# Substitutions in a minibinder against a Chitinophagaceae response regulator receiver domain

The target is a response regulator receiver domain-containing protein from Chitinophagaceae: MKKHVLLIDDDKDEMIILSAALQDTGLSYKCTWAQGVDHALKMLAYMKPDLIFIDLNMPLRNGIDGISSIRQNGHLHEVPIILYSNNIDDSVDLAMHAGADLCVKKPISINEISALLLNVFGHLDTTQRVSYELP

The starting design is an 80-residue minibinder: MKLTKEDAKEFIEIVKKYGGQQVLNIPEETVDKLVKIREKIKKSGNKKLYERFMAVADGLFDGPTKEELEEIAEEILKQN

The site comprises target strand residues Y29 to W33, a helical face bearing H39, K42, M43 and Y46, and neighbours including H4, M15 and M47. A binder loop runs along the strand, while the binder's second and third helices meet the helical face. All structures and effects on binding described here come from computation, not experiment. Each trial is compared with the working design, the best obtained up to that point.

Trial 1. If the binder takes on E28N, its engagement with the target will likely be impaired. In the second helix, E28 forms a salt bridge with target K42. Asparagine still touches target H39 but offers K42 only a neutral hydrogen bond, which suggests that the charge matters.

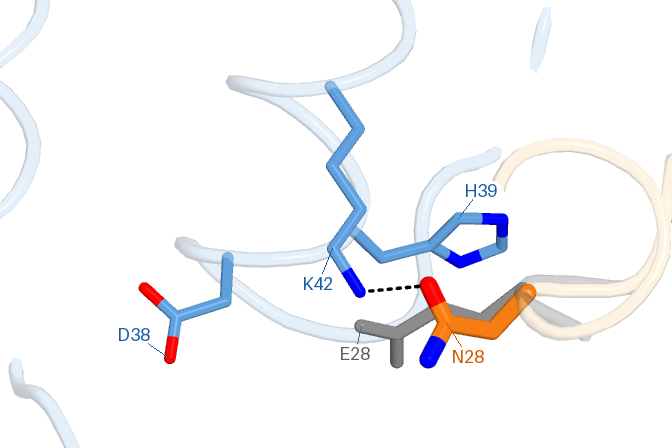
E28N beside target D38, H39 and K42, with the old side chain gray, the new one orange and target residues blue. The close-ups each come from a single predicted structure, whose polar contacts are dashed; some don't hold up in repeat predictions, and the text doesn't count them.

Trial 2. Put simply, Q22E is predicted to make the binder stick less tightly. This loop residue still lies against target Y29 and pairs with the C31 backbone, but its hydrogen bond to the Y29 backbone disappears. The cost may lie chiefly in placing a charge, which prefers water, against that aromatic residue.

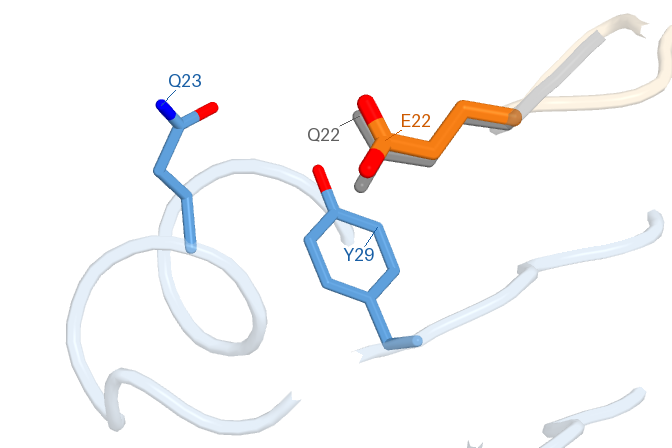
Q22E with target Q23 and Y29.

Trial 3. The D58R variant should bind more tightly than the working design. In the third helix, aspartate only grazes target Y46, whereas the longer arginine rests against it. Better coverage of the tyrosine plausibly outweighs the backbone hydrogen bonds lost at binder Q21 and L34. D58R is carried forward.

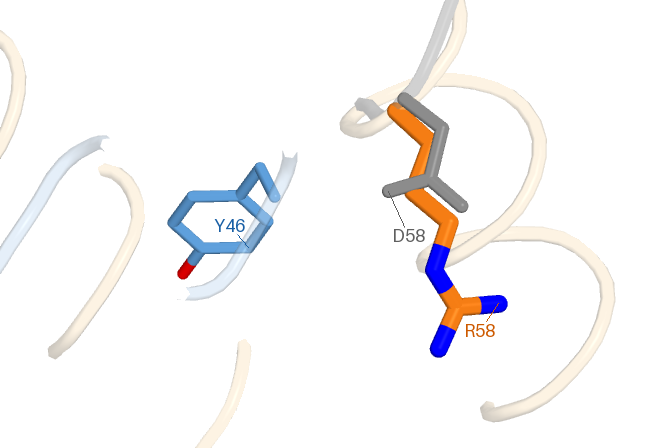
D58R with target Y46.

Trial 4. V31Y is predicted to impair binding severely. Valine in the second helix nestles against target K42 and M43. The variant cannot be placed reliably on the target, so crowding by the larger ring is only a conjecture.

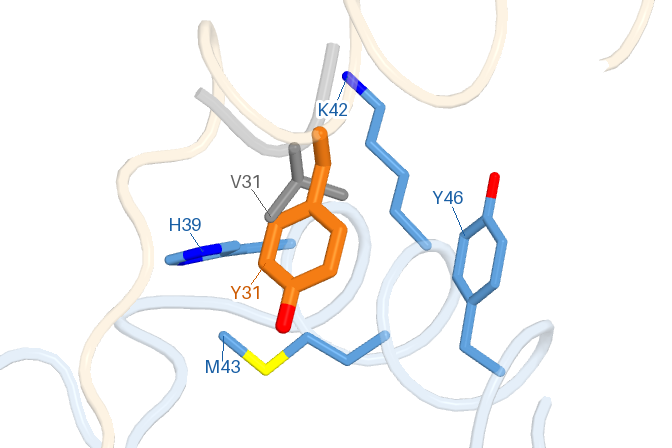
V31Y with target H39, K42, M43 and Y46.

Trial 5. Assuming the binder acquires R38H, the complex is expected to be more stable. Arginine in the second helix already touches target Y46. Histidine keeps that contact and adds a hydrogen bond, while binder L34 also settles against the tyrosine. A compact polar ring seems to suit this spot, and R38H is retained.

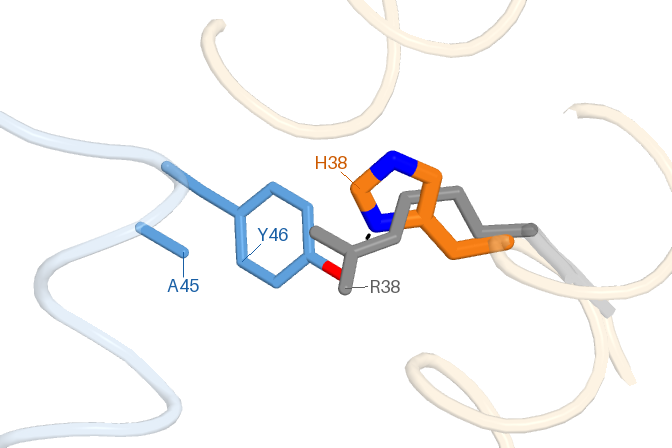
R38H with target A45 and Y46.

Trial 6. With N25V, engagement with the target will likely be weakened. The loop asparagine lies against target M15 and W33; valine keeps W33 but exchanges M15 for K12. Binder V23 and L24 also lose contacts, so the branched side chain may unsettle the loop.

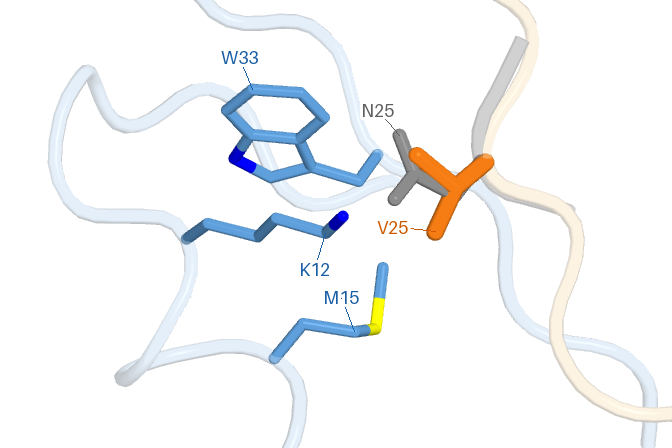
N25V with target K12, M15 and W33.

Trial 7. L24E is predicted to make the binder stick far less tightly. Leucine covers target K30 and T32, and its backbone pairs with C31 and W33. Glutamate turns to M15 and keeps only the W33 pairing, while binder Q22 loses its own pairing with C31. A hydrophobic side chain here apparently holds the loop along the strand.

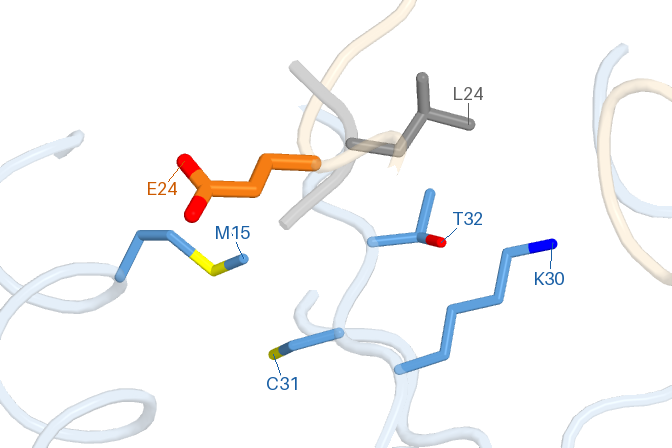
L24E with target M15, K30, C31 and T32.

Trial 8. The V31E variant should bind less tightly than the working design. Glutamate keeps valine's contacts with target K42 and M43 and even hydrogen-bonds to Y46. However, binder residues 23 to 25 each give up a contact, suggesting that a larger, polar residue here disturbs the fit elsewhere.

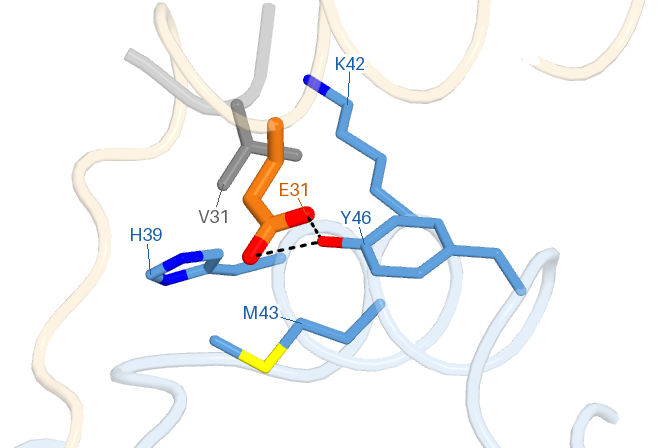
V31E with target H39, K42, M43 and Y46.

Trial 9. F61S greatly impairs predicted binding. From the third helix, phenylalanine reaches a hydrophobic patch formed by target M43, Y46 and M47. Serine preserves the backbone hydrogen bond to target K30 but leaves that patch, which probably explains the loss.

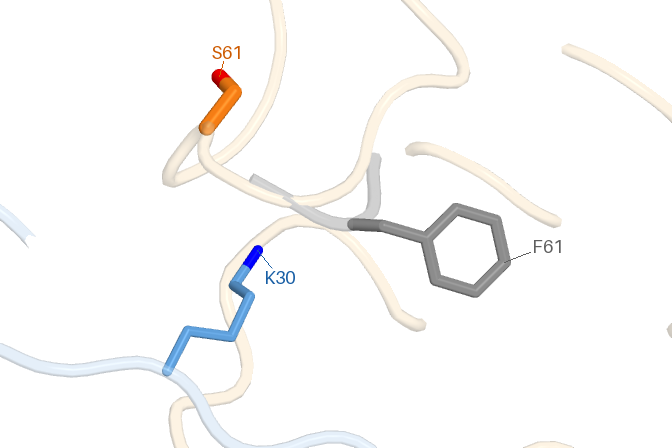
F61S with target K30, the old binder superimposed on the new pose.

Trial 10. Assuming the binder acquires F61P, the complex is expected to be much less stable. Proline keeps the K30 hydrogen bond and touches target H4 and K30 instead of M43, Y46 and M47. New backbone bonds elsewhere seem unable to replace the ring, and proline may also strain the helix.

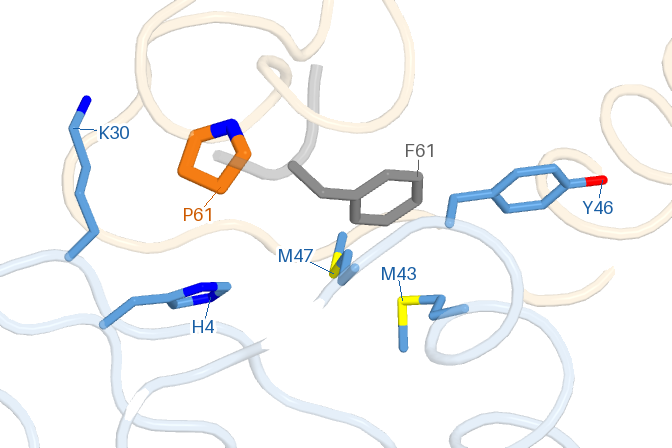
F61P with target H4, K30, M43, Y46 and M47.

Trial 11. If the binder takes on L60E, its engagement will likely be severely impaired. This third-helix leucine contributes a backbone hydrogen bond to target K30. Glutamate keeps it and adds a hydrogen bond to target H4, yet binder F61 loses its bond to K30, H38 its bond to Y46, and R58 its contact with Y46. Leucine may therefore help position the helix.

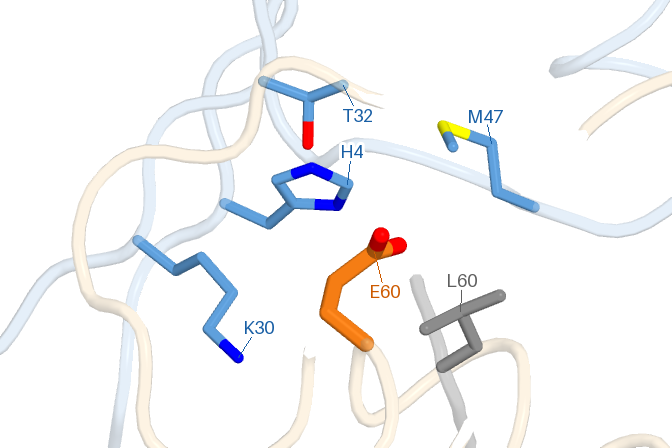
L60E with target H4, K30, T32 and M47.

Trial 12. V31H is predicted to loosen the binder's hold. Histidine retains the contacts with target K42 and M43 and hydrogen-bonds to Y46, but binder L24 comes away from target K30 and T32. With tyrosine and glutamate also disfavored, the position appears to prefer a small nonpolar residue.

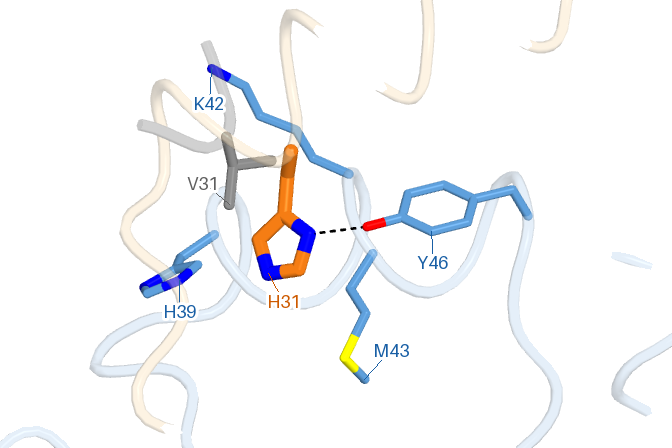
V31H with target H39, K42, M43 and Y46.

Trial 13. The F61Q variant should bind far less tightly than the working design. No dependable model of the complex emerges, so its contacts are unknown. A polar amide is presumably a poor replacement for phenylalanine against target M43, Y46 and M47.

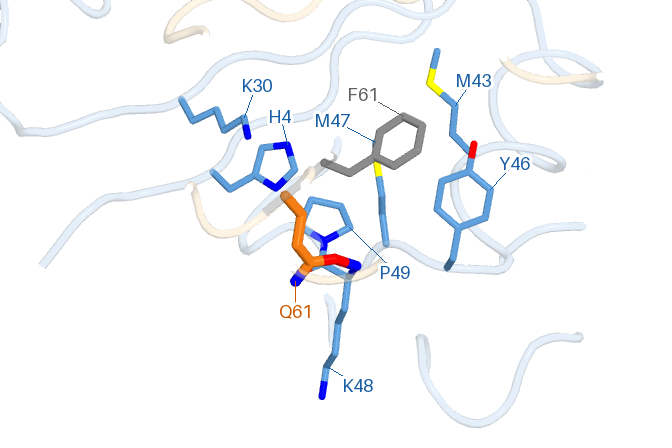
F61Q with target H4, K30, M43, Y46, M47, K48 and P49.

Trial 14. Q22I improves predicted binding. In the working design, glutamine no longer hydrogen-bonds to the target Y29 backbone, and isoleucine makes the same contacts with Y29 and the C31 backbone. The contacts thus leave the gain unexplained, although a nonpolar, strand-favoring residue may suit this place, where glutamate did not. Q22I joins the working design.

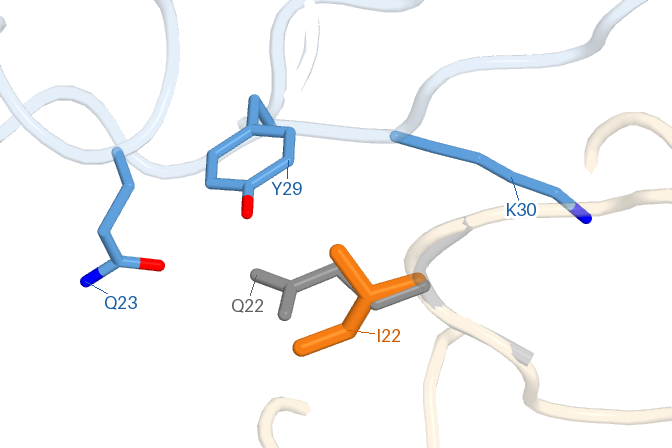
Q22I with target Q23, Y29 and K30.

Trial 15. Assuming the binder acquires F61P, now alongside I22, the complex is again expected to be much less stable. This time its position on the target is uncertain. The altered loop apparently cannot make up for removing the ring from target M43, Y46 and M47.

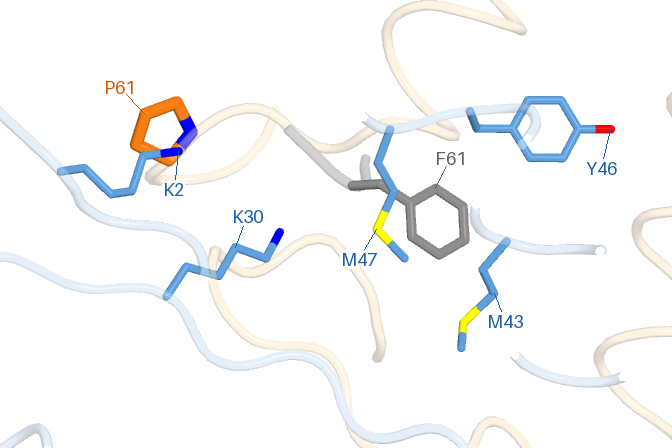
F61P with target K2, K30, M43, Y46 and M47, the variant superimposed on the earlier design's pose.

Trial 16. With A57S, engagement with the target will likely be greatly impaired. In the third helix, serine touches target Y46 as alanine does, but binder R58 loses Y46 and binder N25 loses target M15. These changes only partly explain so large an effect; a hydroxyl may be costly in this snug position or may weaken the helix.

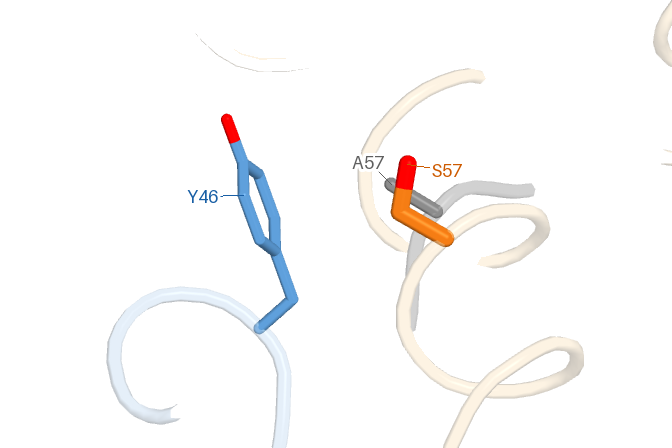
A57S with target Y46.

The best design overall combines D58R, R38H and Q22I. Its interface is modelled with confidence, and it is predicted to bind far better than the starting design.

Its sequence is: MKLTKEDAKEFIEIVKKYGGQIVLNIPEETVDKLVKIHEKIKKSGNKKLYERFMAVARGLFDGPTKEELEEIAEEILKQN

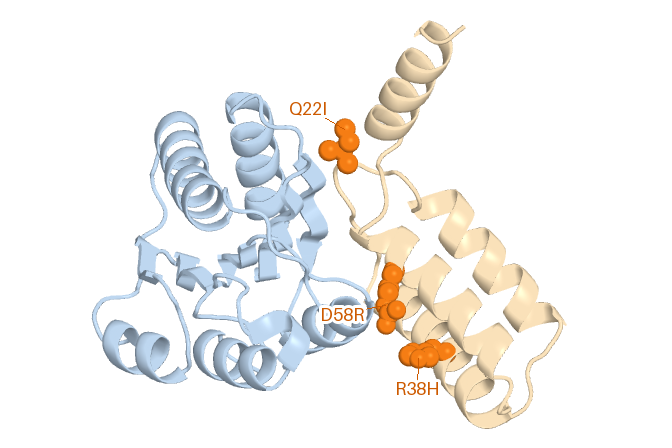
The final complex, with the target pale blue, the binder pale orange and side chains that differ from the start as orange spheres.

The predictions favor a binder that surrounds target Y46 and its hydrophobic neighbours. This calls for an aromatic F61 over M43, Y46 and M47, a small nonpolar A57, a long R58, and H38 to hydrogen-bond to the tyrosine. Along the target strand, they favor backbone pairing with C31 and W33, supported by hydrophobic I22 and L24, with N25 against M15 and W33. An acidic residue at binder position 28 suits target K42, while V31 and L60 are best kept.

The predictions disfavor glutamate at binder positions 22, 24, 31 and 60, larger polar or aromatic residues at 31, valine at 25, serine at 57, and serine, glutamine or proline at 61. An added hydrogen bond is not expected to help when it comes at the expense of the surrounding fit.